A lone histidine sits on a strand of the target, an acyl-CoA thioester hydrolase from Alphaproteobacteria, in a site that stretches across neighboring strands and two helices. The binder is an antibody Fv.

Target: MAGIVYYANYLKFIERARSEWVRSLGVDQRQLKDEAGVVFAVRRIEADYLAPARFEDELTVTTALHAVTPARLVLDQTVSRADAALFQARVTLVAMDGRGAPVRLPAALRAAL

Starting design: VH: EVQLVQSGAEVKKPGSSVKVSCKASGGTFSILDISWVRQAPGQGLEWMGGISLFYDTTNYAQKFQGRVTITADESTSTAYMELSSLRSEDTAVYYCARGNAYNPFRFESWGQGTLVTVSS VL: NFMLTQPHSVSESPGKTVTISCTRSSGDDKEYLIYWYQQRPGSAPTTVIYRNDERPSGVPDRFSGSIDSSSNSASLTISGLKTEDEADYYCQSHDSFKLYIVFGGGTKLTVL

Modelled complex:
């Protein structure tokens, strides 16, 4: 390819970062699914593509809490090269049970935030 | 419970620099999400900047960009704030504050404050 | 980039209720987190409300927080006022993309 990161790859970068962010809270998503049948799902992504990244770029993904309610977790994620933002997204997460029905966020997660 | 203990009061001349330390003890491992907040006599709280060791980033308030440097030493659980080119209006109490390990914007613990007096 | 505006002072009699407002200058963001701090003279601040309306352990339930998204404001309400509630109160928020923190100007509460 021409050495430019395709815009769809940003979504993969931030998905990986969200998994790590949730794990850092002490929430084991695999255990949560196995024991309670609960998974996180992305309900909404609002994104801005600010500048292209190149294949050789060293990128950083930051994840920060924007808002949390009993039912929703809203995260702001930025993909940066050094201190320059290349991509930003506001991601709304919800919790669902094994039948796809919405459930409240795990209480331990909300208490930690 | 994490306790934050800051270095002692300092008297400085205009044009010099000051470096204030903030040592964390007790509590959890996520101590190095540290913000610095100052308060001039009779004035409100003013955020100066902060450091996140998880992201290896520092963020500074625009007013202090270029004059403040925030660093940390993980091995001693100590954060530092250095303010250069001091002026009389920099006379203030300087606080360090530890963010929640998962939400660094929520200050759970505050240091006792360090009075820095800038006078000729 | 945004500012938080608080009244400079408020006063009320013991046993009454006071509300301290905190208005964010940015108009389009209907979701944000507000924290409230109490500062007594000569002391470091302490948290009285986090995450808009939650109380840390040890904070009396007469302290409550609320958000009004339509007016881009938050409120700290203190009911059953006591003389020990006399302090400065600060609201605080952040920008989760740019990773900066903003304090309100502070409100001096006098209990007469």
């Amino acid at each position: 390819m021409a050495g430019i990161v395709y815009y769809a790859n940003y979504l993969k970068f931030i998905e990986r970062a969200r998994s790590e962010w949730v794990r850092s809270l002490g929430v084991d998503q695999r255990q949560l699914k196995d024991e309670a049948g609960v998974v996180f799902a992305v309900r909404r992504i609002e994104a801005d593509y600010l500048a292209p990244a190149r294949f050789e770029d060293e990128l950083t993904v930051t994840t920060a809490l924007h808002a949390v309610t009993p039912a929703r977790l809203v995260l702001d994620q930025t993909v940066s090269r050094a201190d320059a933002a290349l991509f930003q997204a506001r991601v709304t997460l919800v919790a669902m049970d094994g039948r796809g029905a919405p459930v409240r966020l795990p209480a331990a997660l909300r208490a930690a935030l | 419970e994490v306790q934050l203990v800051q270095s002692g009061a300092e008297v400085k001349k205009p044009g010099s620099s000051v470096k204030v330390s903030c040592k964390a003890s007790g509590g959890t491992f996520s101590i190095l999400d540290i913000s610095w907040v100052r308060q001039a006599p009779g004035q409100g709280l003013e955020w100066m900047g902060g450091i996140s060791l998880f992201y290896d980033t520092t963020n500074y308030a625009q007013k202090f960009q270029g004059r403040v440097t925030i660093t940390a030493d993980e091995s001693t659980s100590t954060a530092y704030m250095e303010l250069s080119s001091l002026r009389s209006e920099d006379t203030a109490v300087y606080y360090c504050a530890r963010g929640n390990a998962y939400n660094p914007f929520r200050f759970e613990s505050w240091g006792q404050g360090t009075l820095v007096t800038v006078s000729s | 980039n945004f500012m938080l505006t608080q009244p400079h002072s408020v006063s009320e009699s013991p046993g009454k209720t006071v509300t301290i407002s905190c208005t964010r200058s940015s108009g389009d963001d209907k979701e944000y987190l507000i924290y409230w701090y109490q500062q007594r003279p000569g002391s470091a601040p302490t948290t009285v409300i986090y995450r808009n309306d939650e109380r840390p352990s040890g904070v009396p339930d007469r302290f409550s927080g609320s958000i009004d998204s339509s007016s881009n404001s938050a409120s700290l309400t203190i009911s059953g006022l006591k003389t020990e509630d006399e302090a400065d109160y600060y609201c605080q928020s952040h920008d989760s993309f740019k990773l900066y923190i903003v304090f309100g100007g502070g409100t001096k509460l006098t209990v007469l």

Every structure and outcome here is a computed view of the interface, with nothing measured at the bench. Binder residues carry H: (heavy) or L: (light) and are numbered sequentially along each chain; target residues have no prefix. The starting design is the first lead.

## Variant 1

H:Tyr55 rests on Thr62 and hydrogen-bonds to the Thr63 backbone, while L:His94 bonds to the Leu65 backbone. Should H:p.Tyr55Ser + L:p.His94Asp improve or worsen binding?

Result: Predicted binding worsens greatly, and the binder cannot be placed reliably. Lost backbone bonds may be responsible, but neither swap can be blamed alone.

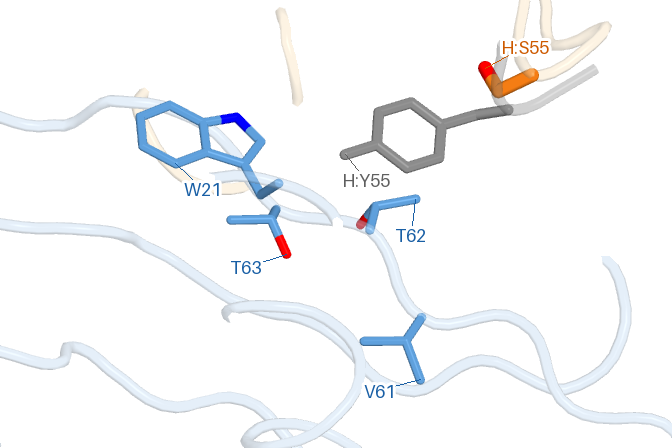
H:p.Tyr55Ser overlaid on the lead's pose, with the old side chain gray, the new one orange, and target Trp21, Thr62 and Thr63 blue. Dashes in these pictures mark polar contacts in a single prediction; some don't hold up in repeat predictions, and the text doesn't count them.

## Variant 2

L:Ser96, in CDR-L3, hydrogen-bonds to His66 and touches Asp76. Is L:p.Ser96Asn a stronger or weaker binder than the current lead?

Result: Neither; it is predicted to be about on par and is not kept. Asparagine bonds to Asp76 and the Leu65 backbone, perhaps offsetting the loss of His66.

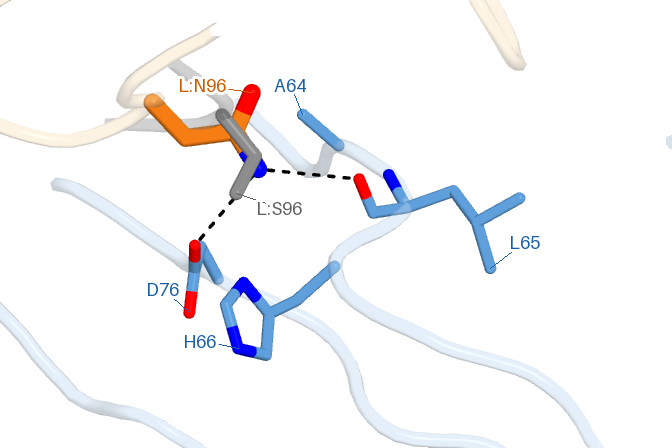
L:p.Ser96Asn beside Leu65, His66 and Asp76.

## Variant 3

H:Arg106, in CDR-H3, hydrogen-bonds to the backbone of Leu113. What does H:p.Arg106Phe do to target engagement?

Result: Much weaker engagement is predicted, with no dependable pose. Leu113 ends the target chain, which probably suits a positive hydrogen-bond donor better than a nonpolar ring.

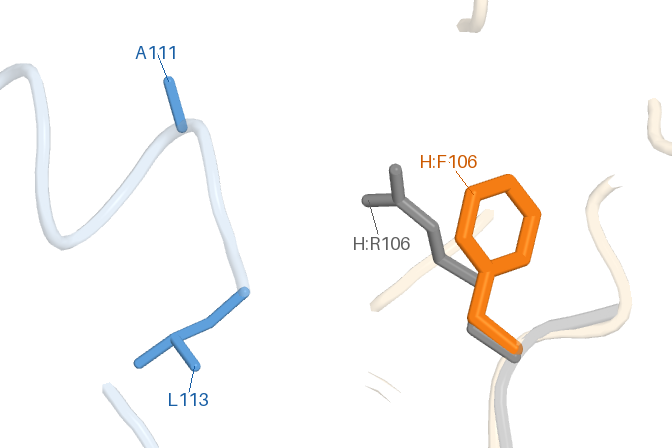
H:p.Arg106Phe overlaid on the lead's pose, near Ala111 and Leu113.

## Variant 4

H:Glu108, also in CDR-H3, makes no lasting target contact. Is H:p.Glu108Arg predicted to strengthen or weaken binding?

Result: It is predicted to strengthen it and becomes the current lead. Arginine bonds to the backbones of Ala111 and Ala112, while H:Asn103 gains packing against Leu113. A helix's end exposes carbonyl oxygens, which likely welcome arginine over glutamate.

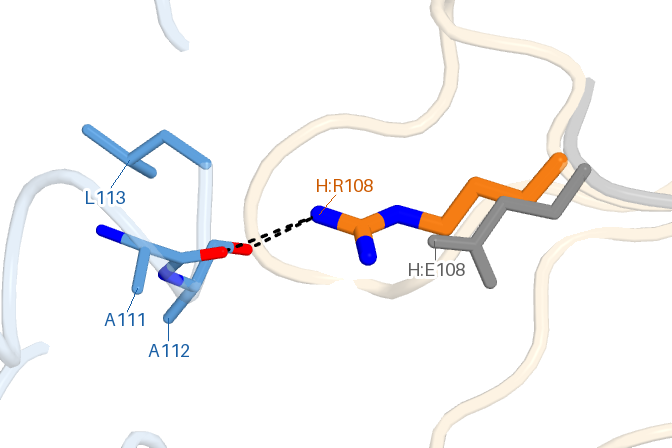
H:p.Glu108Arg beside Ala111, Ala112 and Leu113.

## Variant 5

H:Ile31, in CDR-H1, has no consistent partner on the target. How does H:p.Ile31Asn alter the interaction?

Result: The modelled interaction is essentially unaltered, and the lead stays. Asparagine finds no steady partner either, which probably explains the tie.

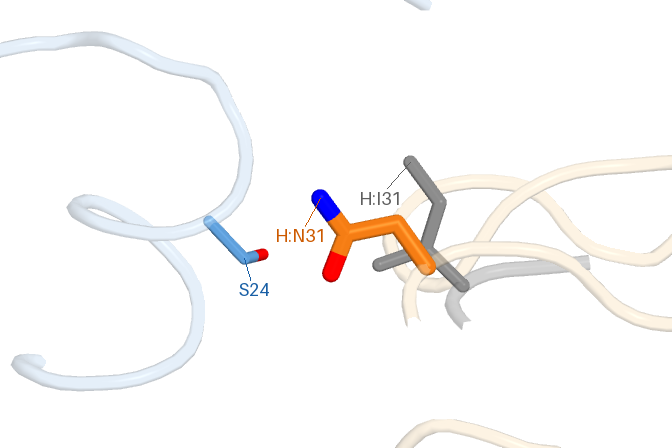
H:p.Ile31Asn near Ser24.

## Variant 6

In the current lead, H:Arg106 only grazes Leu113. True or false: with H:p.Arg106His, the binder no longer binds as well?

Result: True, it is predicted to bind less well. Histidine keeps no target contact, H:Asn103 loses its Leu113 packing, and H:Arg108 its Ala111 bond. H:Arg106 may help through its charge or by positioning its neighbors.

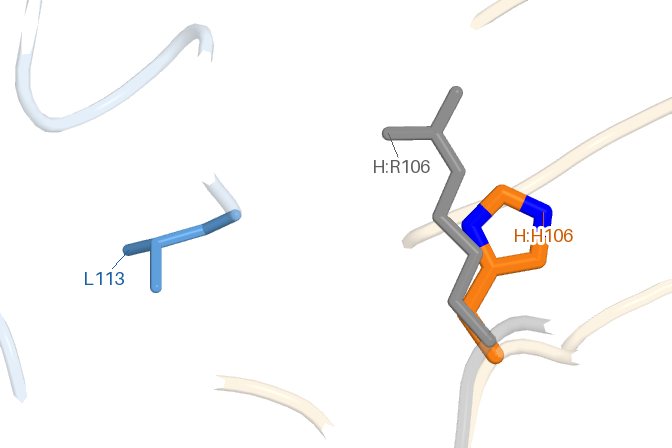
H:p.Arg106His near Leu113.

## Variant 7

H:Ala101 brushes Trp21 and Thr63, and L:Ser96 now bonds to both His66 and Asp76. Should H:p.Ala101Phe + L:p.Ser96His improve or worsen binding?

Result: It worsens predicted binding. Phenylalanine still only skims the target, histidine trades serine's partners for Arg90, and H:Phe105 leaves Ala64. Added bulk at either position could be disturbing the fit.

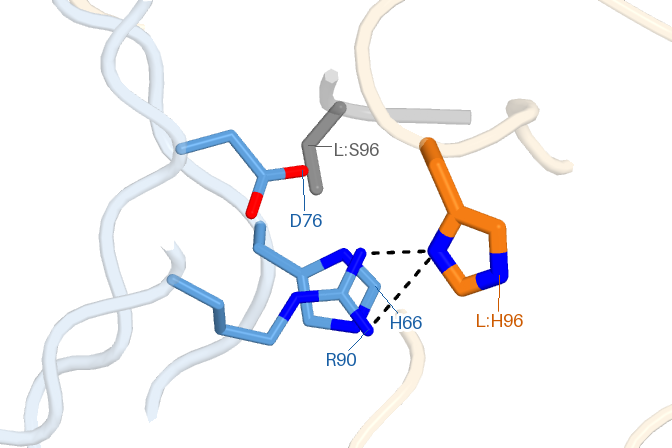
L:p.Ser96His near His66, Asp76 and Arg90, with the lead overlaid on the variant's pose.

## Variant 8

H:Phe54, in CDR-H2, lies against Ser24. Is H:p.Phe54Asp a stronger or weaker binder than the current lead?

Result: Far weaker in the prediction, which yields no trustworthy pose. Aspartate removes the ring's packing surface and may also be repelled by nearby Glu20.

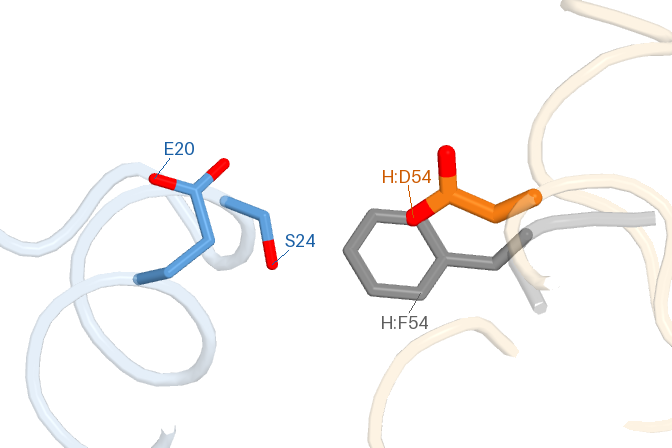
H:p.Phe54Asp overlaid on the lead's pose, near Glu20 and Ser24.

## Variant 9

H:Tyr102 covers Trp21, Ser24 and Leu25 and bonds to the Ser24 backbone. What does H:p.Tyr102Arg do to engagement?

Result: Little change is predicted, so tyrosine stays. Arginine lies against Ser24, Leu25 and Ala112, its long aliphatic stem plausibly standing in for the ring.

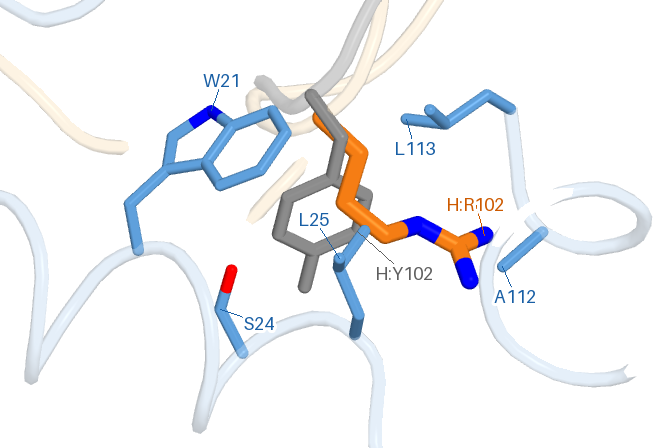
H:p.Tyr102Arg among Trp21, Ser24, Leu25 and Ala112.

## Variant 10

L:Glu54 forms a salt bridge with Arg110, and L:Phe97 spans Asp76, Gln88, Ala89 and Arg90. Is L:p.Glu54Thr + L:p.Phe97Pro predicted to strengthen or weaken binding?

Result: It is predicted to weaken it. Threonine loses the bridge, and proline reaches only Asp76. Either the missing charge or the reduced coverage of the strands could account for this.

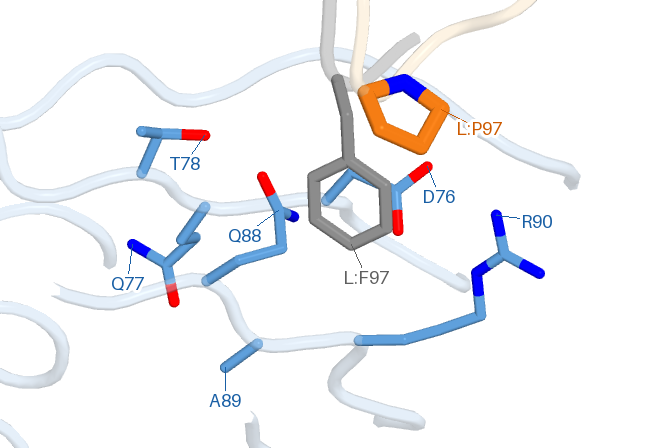
L:p.Phe97Pro beside Asp76, Gln88, Ala89 and Arg90.

## Variant 11

H:Ala101, in CDR-H3, makes only glancing contact with Trp21 and Thr63. How does H:p.Ala101Pro alter the interaction?

Result: The modelled interaction is enhanced, giving a new lead. Proline settles against Ser24 and Leu25, and its backbone bonds to Trp21. H:Tyr102 shifts toward Val22 and Leu109, although H:Tyr55 releases Thr62 and Thr63. Proline's rigidity may hold the loop in a shape that fits the helices.

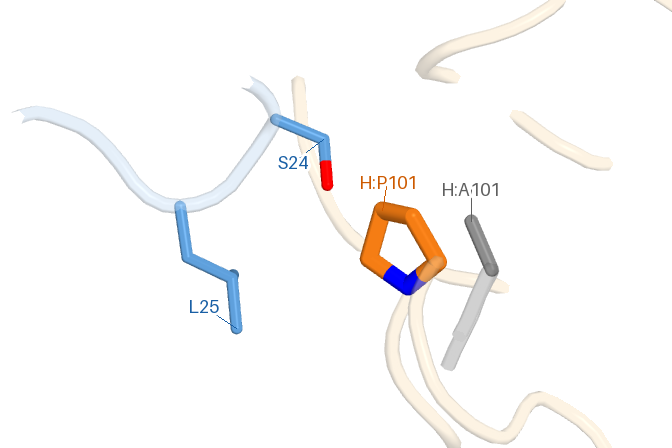
H:p.Ala101Pro beside Ser24 and Leu25.

## Variant 12

L:Asp29 touches His66 and pairs with Arg90, while L:Phe97 covers Asp76, Gln77 and Gln88 through Arg90. True or false: with L:p.Asp29Ser + L:p.Phe97Ser, the binder falls behind the current lead?

Result: True, predicted binding is far poorer. L:Ser29 loses touch with the target, and L:Glu31 loses its Arg72 salt bridge. The L:Ser97 backbone bonds to Asp76 and Gln88, apparently too little to replace the lost charge pairs and aromatic packing.

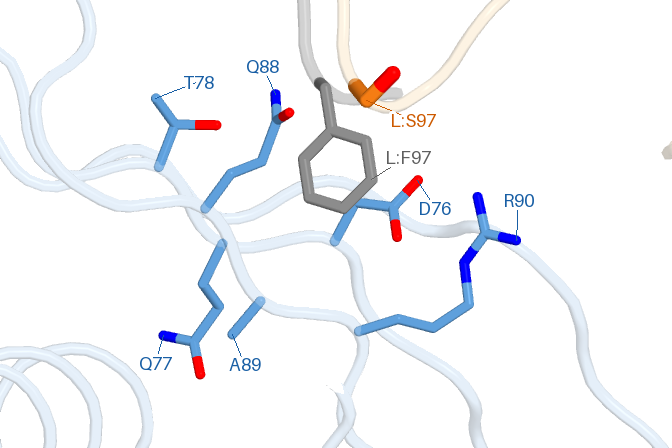
L:p.Phe97Ser beside Asp76, Gln77, Gln88 and Arg90.

## Variant 13

H:Arg108 bonds to the Ala111 and Ala112 backbones. L:Glu31 pairs with Arg72, touches Ala67 and bonds through its backbone to His66. Should H:p.Arg108Glu + L:p.Glu31Asp improve or worsen binding?

Result: It sharply worsens predicted binding. Of those contacts, only the His66 bond survives. Undoing variant 4 probably contributes, and aspartate seems too short to reach Arg72.

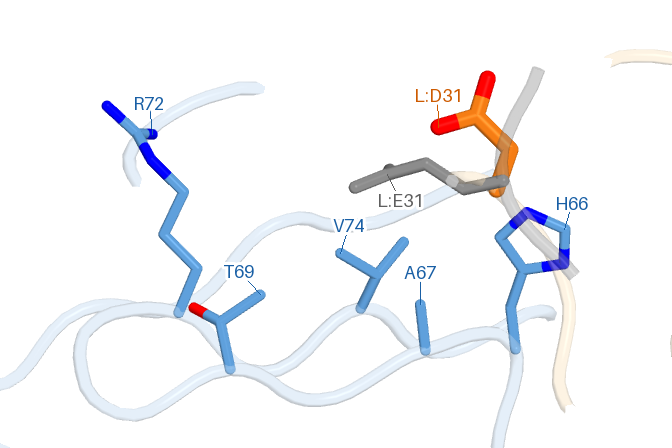
L:p.Glu31Asp beside His66, Ala67 and Arg72.

## Variant 14

H:Tyr102 now nestles among Trp21, Val22, Leu25, Leu109, Ala112 and Leu113, bonding to the Val22 backbone. Is H:p.Tyr102Ser a stronger or weaker binder than the current lead?

Result: Weaker, as modelled. Serine keeps Trp21 and Leu25 and bonds to the Ala112 backbone, but is probably too small to fill this hydrophobic space between the helices.

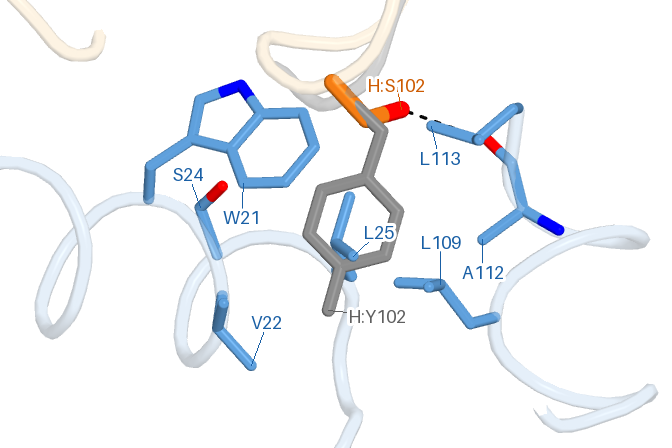
H:p.Tyr102Ser among Trp21, Leu25, Leu109 and Ala112.

## Variant 15

L:Asp29, in CDR-L1, leans on His66 and forms a salt bridge with Arg90. What does L:p.Asp29Tyr do to engagement?

Result: Much weaker engagement is predicted. Tyrosine finds no stable contact, and across the interface H:Tyr102 loses Val22. Together with variant 12, this suggests that the negative charge facing Arg90 matters.

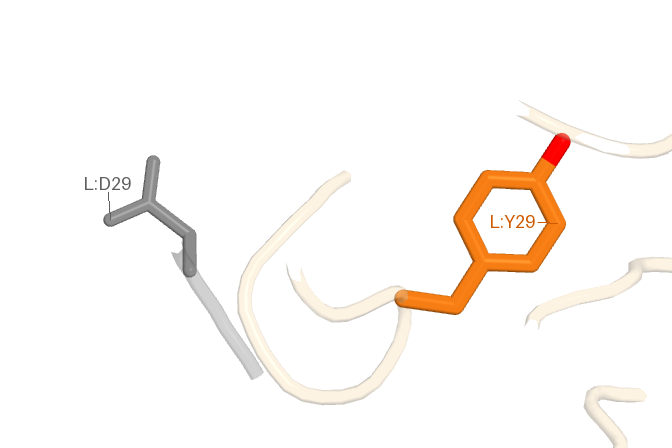
L:p.Asp29Tyr with the lead overlaid on the variant's pose and no target residue close enough to draw.

## Variant 16

L:Ser96 touches Ala64 and hydrogen-bonds to His66 and Asp76. Is L:p.Ser96Asp predicted to strengthen or weaken binding?

Result: Neither; predicted binding stays about the same, and serine remains. Aspartate keeps the packing and the His66 bond but sits near the like-charged Asp76, while heavy-chain contacts rearrange. The contacts do not explain why that repulsion is tolerated.

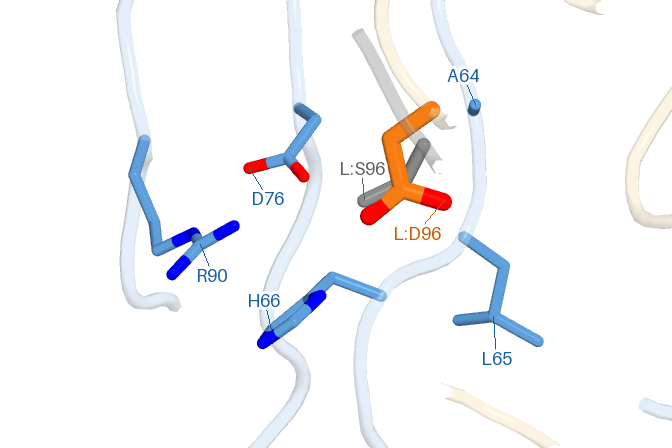
L:p.Ser96Asp beside Ala64, His66 and Asp76.

## Variant 17

H:Ile31 now grazes Ser24 and Leu25, and H:Tyr102 sits between the helices, bonded to the Val22 backbone. How does H:p.Ile31Asn + H:p.Tyr102Leu alter the interaction?

Result: The modelled interaction is enhanced, and both swaps are kept. Asparagine bonds to the Ser24 backbone. Leucine fits against Trp21, Leu25 and Leu109, and its backbone takes over the Trp21 bond from H:Pro101. Leucine plausibly suits this nonpolar patch, and asparagine, neutral in variant 5, may now be within reach of Ser24. Their shares cannot be separated.

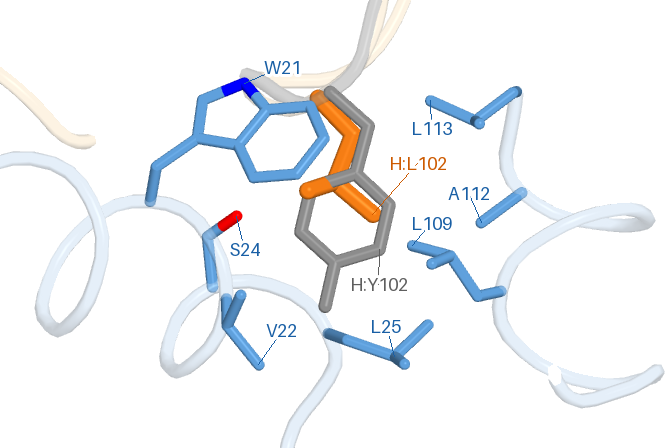
H:p.Tyr102Leu among Trp21, Leu25 and Leu109.

## What the predictions favor

Variant 17 is the best design overall, with a confidently modelled interface and predicted binding far better than the start. It carries H:p.Ile31Asn + H:p.Ala101Pro + H:p.Tyr102Leu + H:p.Glu108Arg.

Final design: VH: EVQLVQSGAEVKKPGSSVKVSCKASGGTFSNLDISWVRQAPGQGLEWMGGISLFYDTTNYAQKFQGRVTITADESTSTAYMELSSLRSEDTAVYYCARGNPLNPFRFRSWGQGTLVTVSS VL: NFMLTQPHSVSESPGKTVTISCTRSSGDDKEYLIYWYQQRPGSAPTTVIYRNDERPSGVPDRFSGSIDSSSNSASLTISGLKTEDEADYYCQSHDSFKLYIVFGGGTKLTVL

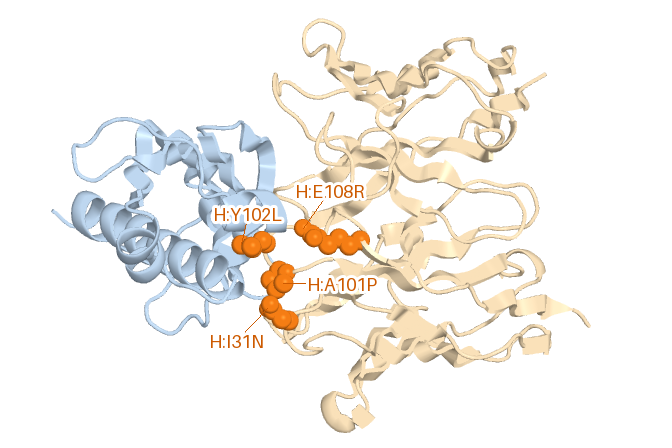
The final complex, with the target pale blue, the binder pale orange and side chains that differ from the start as orange spheres.

On the helices, the predictions favor proline at H:101 and a sizable side chain with nonpolar surface at H:102, best as leucine accompanied by H:Asn31. They favor keeping the H:Phe54 ring against Ser24, and arginines at H:106 and H:108 near the target's final backbone carbonyls.

On the strands, they favor acids that reach the target's arginines, L:Asp29 for Arg90 and L:Glu31 for Arg72, along with the broad ring of L:Phe97. Support for the latter two, and for L:His94, comes only from paired swaps. L:96 tolerates small polar residues.

The changes to avoid, by these predictions, are an acid at H:54 or H:108, a ring in place of H:Arg106 or L:Asp29, and shrinking H:102 to serine.